Client: The target is Coiled-coil-helix-coiled-coil-helix domain-containing protein 7, from Cucujiformia.

Target sequence: MLNNEASVKKQKMHDREAEEKNPCLKESNLTSKCFNDNDFDKSKCTVEIENYKLCKSFWFEVQKDRRRRGIKPFMPVLEERDSIKKEFFKKVHG

Starting nanobody sequence: EVQLQASGGGFVQPGGSLRLSCAASGSISRFMAMGWFRQAPGKEREFVSAIDTQDGSDSYYADSVKGRFTISRDNSKNTVYLQMNSLRAEDTATYYCAPLSPSPGRPLESYWGQGTQVTVSS

A model of the two together, with the target as the first chain:
């Protein structure tokens, strides 16, 4: 039987790897949970779907801007993402 | 579909305090974040504060309220709160709450509701 500490560490590493690949992982997971909880009735999950769409749109625009400016990597690494969200937040709400 | 009800506004003297509540028509963990906005007559809506409503607990404040306002949440009551201290006349506005996109705090289309009036007057 796996050690609880080892299982927690393995889950945290898996979560980090998944977040690296998909900056909208939380939004995707909430959408999936909503679908599962509601027999895949999309009309009951409008908030979750919209959150996911906005998240994807945001990171698409971030990558597009970084490509135009030559800033690599075009998809920001995990450590940069919070600061990028905060910069954009200030730009939008100022 | 999404129903958010802001309450707790009132008339208060400068230097006073108020606590606003934003009650959701369901679990606030459905939203990635919730925020407060305000609008005085003849002015554009402005951002006040936001809080992550998921696993994170990051809080965000407009510079004009930082140090005076504190946002918090109680997921068990599906409610977000805004504690407003050291109120000033320029804080007079209708206050609205709305869910925010996680990237980065765009209000979802279904926000606003009626709002709650805060009037700070000597």
């Amino acid at each position: 039987m796996l050690n609880n500490e080892a299982s927690v560490k393995k889950q945290k590493m898996h979560d980090r790897e998944a977040e690296e690949k998909n900056p909208c992982l939380k939004e995707s997971n909430l959408t999936s949970k909503c679908f599962n909880d509601n027999d895949f009735d999309k009309s009951k999950c409008t908030v979750e779907i919209e959150n996911y769409k906005l998240c994807k749109s945001f990171w698409f625009e971030v990558q597009k801007d970084r490509r135009r400016r030559g800033i690599k990597p075009f998809m920001p690494v995990l450590e940069e993402r919070d600061s990028i969200k905060k910069e954009f937040f200030k730009k939008v709400h100022g | 579909e999404v129903q958010l009800q802001a309450s707790g506004g009132g008339f208060v003297q400068p230097g006073g305090s108020l606590r606003l509540s934003c009650a959701a028509s369901g679990s606030i963990s459905r939203f990635m974040a919730m925020g407060w906005f305000r609008q005085a007559p003849g002015k554009e809506r402005e951002f006040v504060s936001a809080i992550d409503t998921q696993d994170g607990s990051d809080s965000y404040y407009a510079d004009s309220v930082k140090g005076r306002f504190t946002i918090s949440r109680d997921n068990s009551k599906n409610t977000v709160y805004l504690q407003m201290n050291s109120l000033r006349a320029e804080d007079t506005a209708t206050y609205y709450c709305a869910p925010l996109s996680p990237s980065p705090g765009r209000p979802l289309e279904s926000y606003w509701g009626q709002g709650t009036q805060v009037t700070v007057s000597s």

Consultant: Every structure and outcome here is computed, and none rests on a binding measurement.

Client: What does S101G do in the nanobody's CDR3, numbering sequentially along each chain?

Consultant: It is predicted to be deleterious. Neither the start nor this glycine mutant has a reliably modelled binding position, so contacts cannot explain the difference. The start remains the current lead.

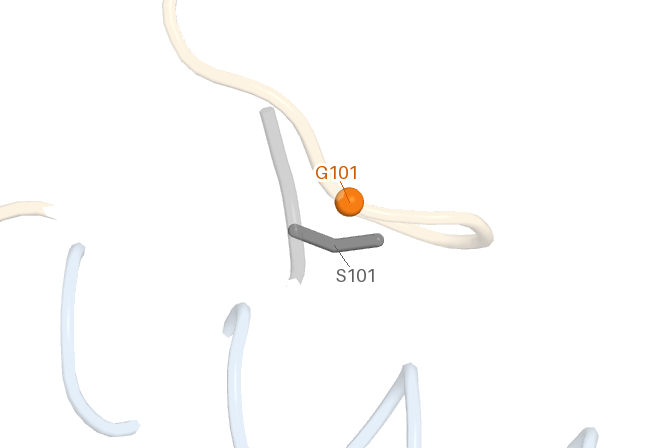
S101G, with the old binder overlaid on the new pose, the old side chain gray and the new orange; target residues, blue in close-ups, are too distant to appear. These views use one predicted model apiece and draw its polar contacts as dashes; the discussion ignores those that don't recur across predictions.

Client: And S103R, in the same loop?

Consultant: This mutant is inferior by the score. Arginine adds length and positive charge, but the placement stays uncertain, leaving no contact to blame.

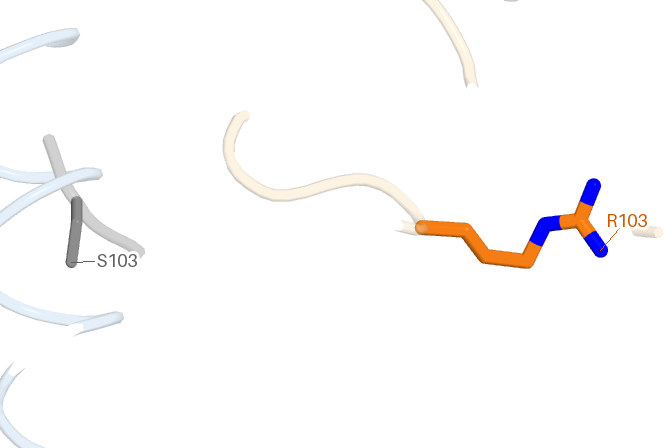
S103R, with the old binder overlaid on the new pose and no target residue near enough to draw.

Client: What about Y111F, at the end of CDR3?

Consultant: It is expected to enhance affinity, and becomes the current lead. The nanobody now settles into a credible pose, with Phe111 against the target's Thr46 and Val47. Dropping tyrosine's hydroxyl probably suits the methyl groups of this helical patch.

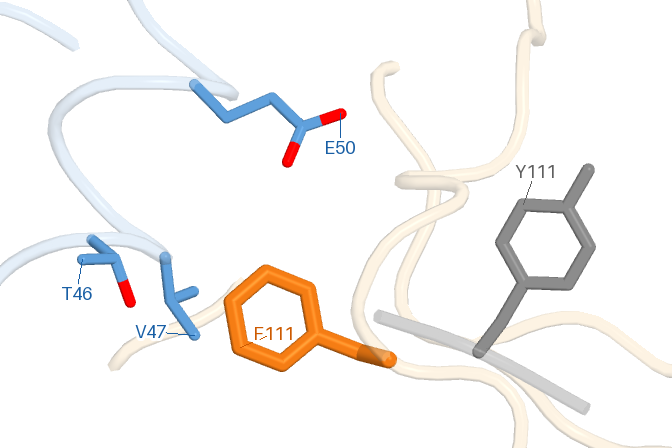
Y111F near target Thr46, Val47 and Glu50, with the old binder overlaid on the new pose.

Client: How does L108Y fare in CDR3?

Consultant: It is predicted to be strongly deleterious. The binder's Leu108 rests against target Val47, Glu50 and Asn51, whereas tyrosine leaves the complex without a dependable pose. A large, flat ring may fit poorly where the branched leucine sits.

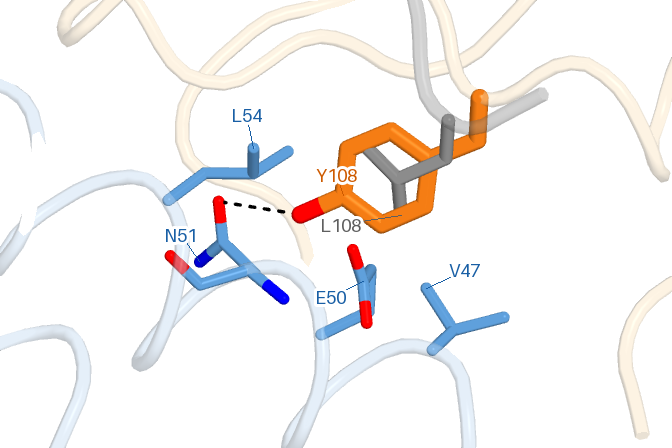
L108Y with target Val47, Glu50, Asn51 and Leu54.

Client: What happens with its neighbour, E109P?

Consultant: The mutation is predicted to be neutral. Binder Glu109 only grazes target Glu50, while proline lies against it. Binder Gln54 also gains contact with target Leu30, but binder Glu1 loses its hydrogen bond to target Thr46. These changes may cancel, and Glu109 stays.

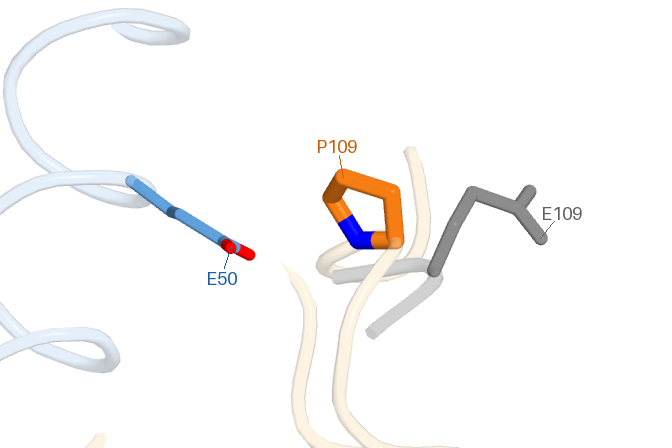
E109P beside target Glu50.

Client: And L100I, also in CDR3?

Consultant: Affinity is expected to stay about the same, so leucine is kept. Leu100 contacts the target's Phe89; isoleucine instead just brushes its Asn51. Binder Val2 gains packing on target Val47, and binder Ser101 and Ser110 gain hydrogen bonds to target Asn51 and Glu50, respectively, while binder Met32 leaves Asn51. Contacts shift without a net benefit.

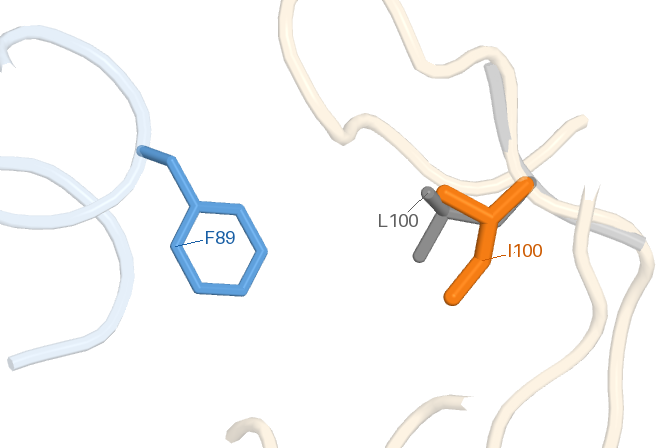
L100I with target Phe89.

Client: What does S101Y do?

Consultant: It is expected to reduce affinity sharply. In the current lead, Ser101 sits against the target's Leu54; with tyrosine, no convincing pose remains. The long phenolic side chain may be too much for the space.

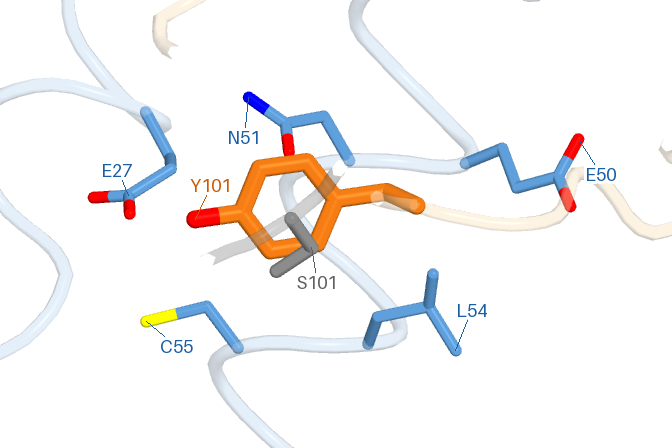
S101Y overlaid on the earlier design's pose, with target Glu27, Glu50, Asn51, Leu54 and Cys55.

Client: How about D58N, in CDR2?

Consultant: The mutant is inferior by the score. Binder Asp58 lies near target Asp82, so removing its charge might relieve repulsion, yet the pose becomes uncertain with asparagine. The contacts do not explain this result.

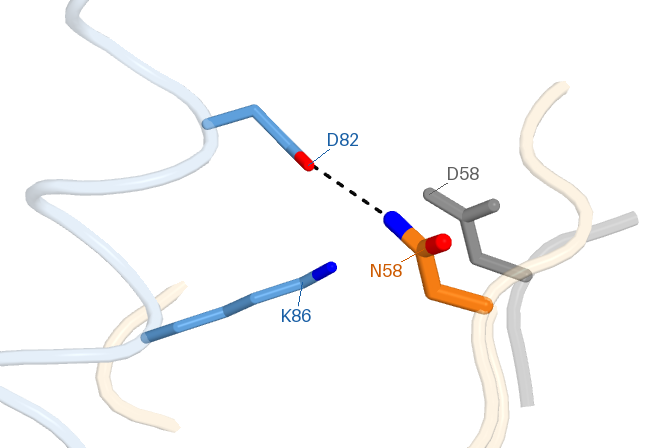
D58N with target Asp82 and Lys86.

Client: What is the outcome for L108H?

Consultant: It is predicted to be deleterious. Leucine's packing against target Val47, Glu50 and Asn51 again gives way to an unreliable pose. Both rings fare worse than leucine, suggesting a preference for an aliphatic side chain.

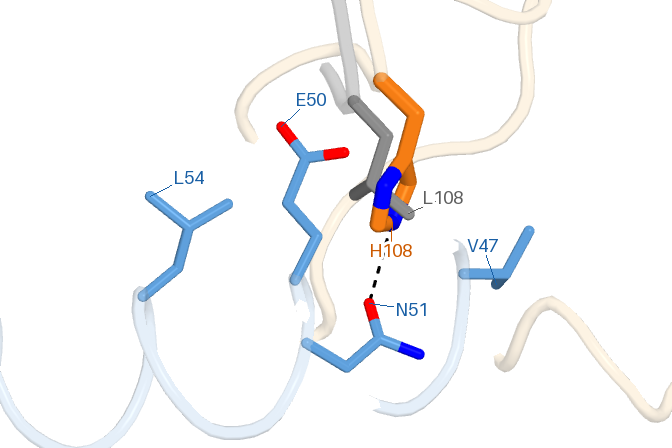
L108H with target Val47, Glu50, Asn51 and Leu54.

Client: And G105M, in the middle of CDR3?

Consultant: This mutation is predicted to be beneficial, and joins Y111F in the current lead. Gly105 offers only a backbone hydrogen bond to target His93; methionine keeps it and adds packing against target Phe89. The binder's Pro104 also gains contact with target Phe88 and Phe89, plus its own backbone bond to His93. A flexible hydrophobic side chain plausibly seats the loop on this aromatic surface.

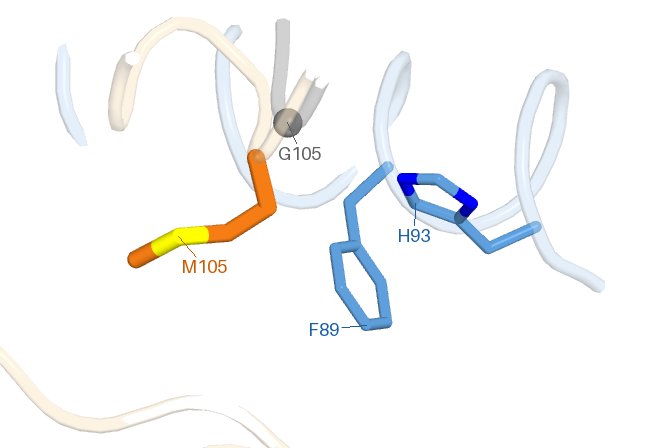
G105M with target Phe89 and His93.

Client: What comes of S101D?

Consultant: It is far inferior by the score. Serine's contact with target Leu54 is lost along with any trustworthy pose. Burying a negative charge beside that leucine is probably costly.

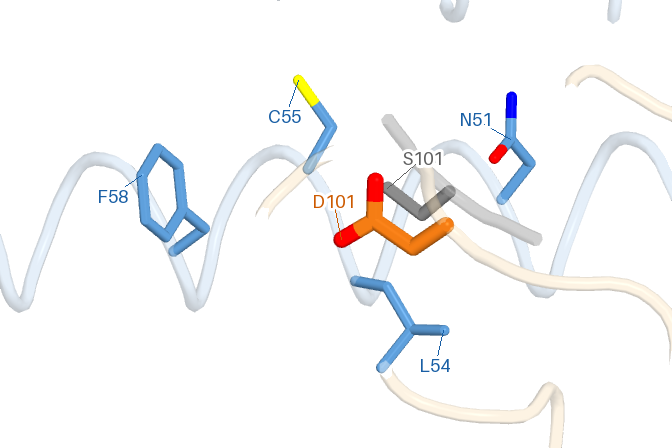
S101D with target Asn51, Leu54, Cys55 and Phe58.

Client: And F111D?

Consultant: It is expected to reduce affinity. Phe111 covers target Thr46 and Val47, whereas aspartate finds no lasting partner. Binder Arg30 loses its hydrogen bond to the backbone of target Lys44, and binder Pro104 loses its contacts with target Phe89 and His93. New contacts from binder Tyr60 to target Lys86 and binder Ser101 to target Asn51 apparently cannot compensate. Position 111 seems to need a nonpolar face.

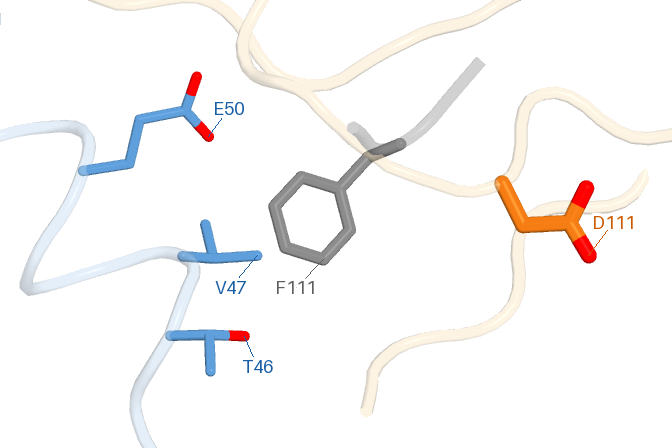
F111D with target Thr46, Val47 and Glu50.

Client: What does S110G do, next door?

Consultant: The predicted effect is neutral. Binder Ser110 hydrogen-bonds to target Glu50, and glycine makes no persistent contact. That bond seems to contribute little, perhaps because water can replace it. Serine is retained.

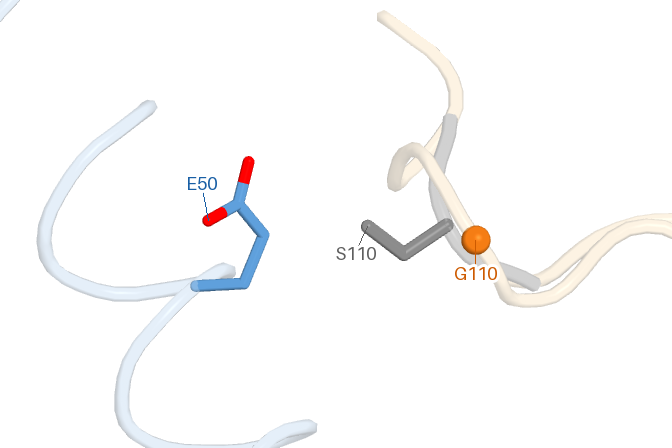
S110G beside target Glu50.

Client: How does P104H fare in CDR3?

Consultant: A large drop in affinity is predicted. Pro104 nestles among target Phe58, Phe88, Phe89 and Val92, with a backbone hydrogen bond to His93. Histidine keeps only Phe58 of these, lying instead against target Leu54 and Cys55, while binder Ser101 loses contact with Leu54. Proline's compact, rigid ring likely both fills the hydrophobic cluster and shapes the loop.

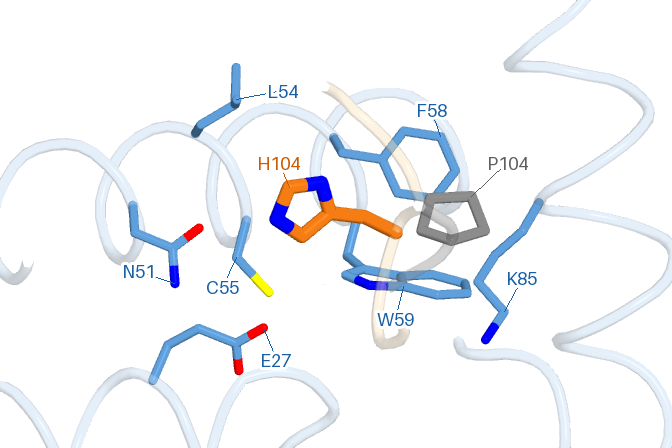
P104H with target Glu27, Asn51, Leu54, Cys55, Phe58, Trp59 and Lys85, the old binder overlaid on the new pose.

Client: What about S101H?

Consultant: It is superior by the score, and enters the current lead. Where serine touches only target Leu54, histidine packs against Glu27, Asn51, Leu54 and Cys55, and hydrogen-bonds to Glu27. Binder Gln54 gains a hydrogen bond to target Lys26, and binder Ser103 and Phe111 reach target Lys85 and Glu50, respectively, though binder Leu108 leaves Asn51. Histidine may suit this partly polar site by offering more surface than glycine or serine, less length than tyrosine, and a donor that aspartate lacks.

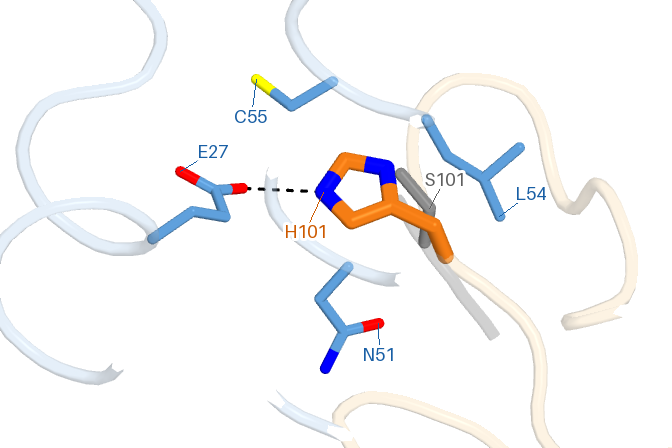
S101H with target Glu27, Asn51, Leu54 and Cys55.

Client: And M105G?

Consultant: This reversion is predicted to be strongly deleterious, so methionine stays. Glycine keeps the backbone bond to target His93 but gives up packing on Phe89. Binder Pro104 loses its contacts with both, and binder Ser110 its bond to target Glu50. This supports the inference that methionine steadies the surrounding loop.

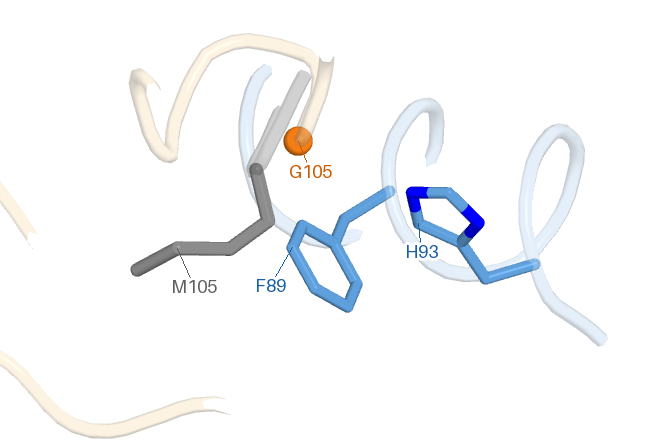
M105G with target Phe89 and His93.

Client: Which design comes out best overall?

Consultant: The one carrying Y111F, G105M and S101H. It is far superior to the start by the score, with a confidently predicted interface.

Final sequence: EVQLQASGGGFVQPGGSLRLSCAASGSISRFMAMGWFRQAPGKEREFVSAIDTQDGSDSYYADSVKGRFTISRDNSKNTVYLQMNSLRAEDTATYYCAPLHPSPMRPLESFWGQGTQVTVSS

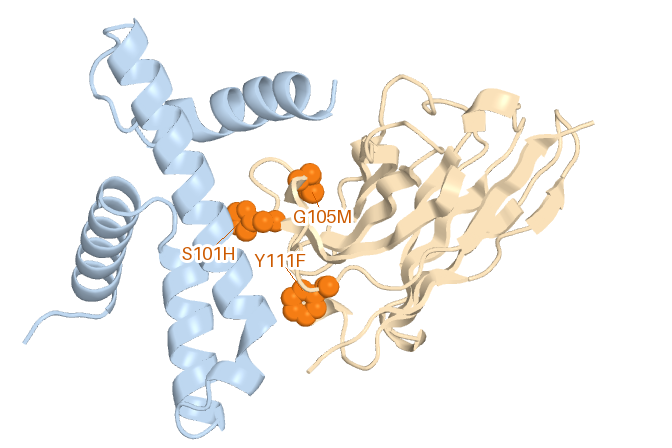
The whole final complex, with the target pale blue, the binder pale orange and side chains that differ from the start as orange spheres.

Client: What does this target want from a binder?

Consultant: The predictions favor a CDR3 that spans the target's helices with well-fitted side chains. On the binder, that means compact Pro104 and hydrophobic Met105 against the aromatic cluster around target Phe89, with backbone bonds to His93. They also favor aliphatic Leu108 over target Val47, Glu50 and Leu54, nonpolar Phe111 on Thr46 and Val47, and His101 to combine packing with a hydrogen bond to Glu27.

Around this core, binder Arg30 and Asp55 form modelled salt bridges with target Glu48 and Lys26, respectively, and framework Phe47 and Tyr60 contact target Phe89, though no mutant tests these. Binder positions 100, 109 and 110 tolerate the substitutions tried.

The predictions argue against glycine, tyrosine or aspartate at 101, histidine at 104, glycine at 105, tyrosine or histidine at 108, and tyrosine or aspartate at 111. They also disfavor arginine at 103 and asparagine at 58, for reasons the contacts leave open.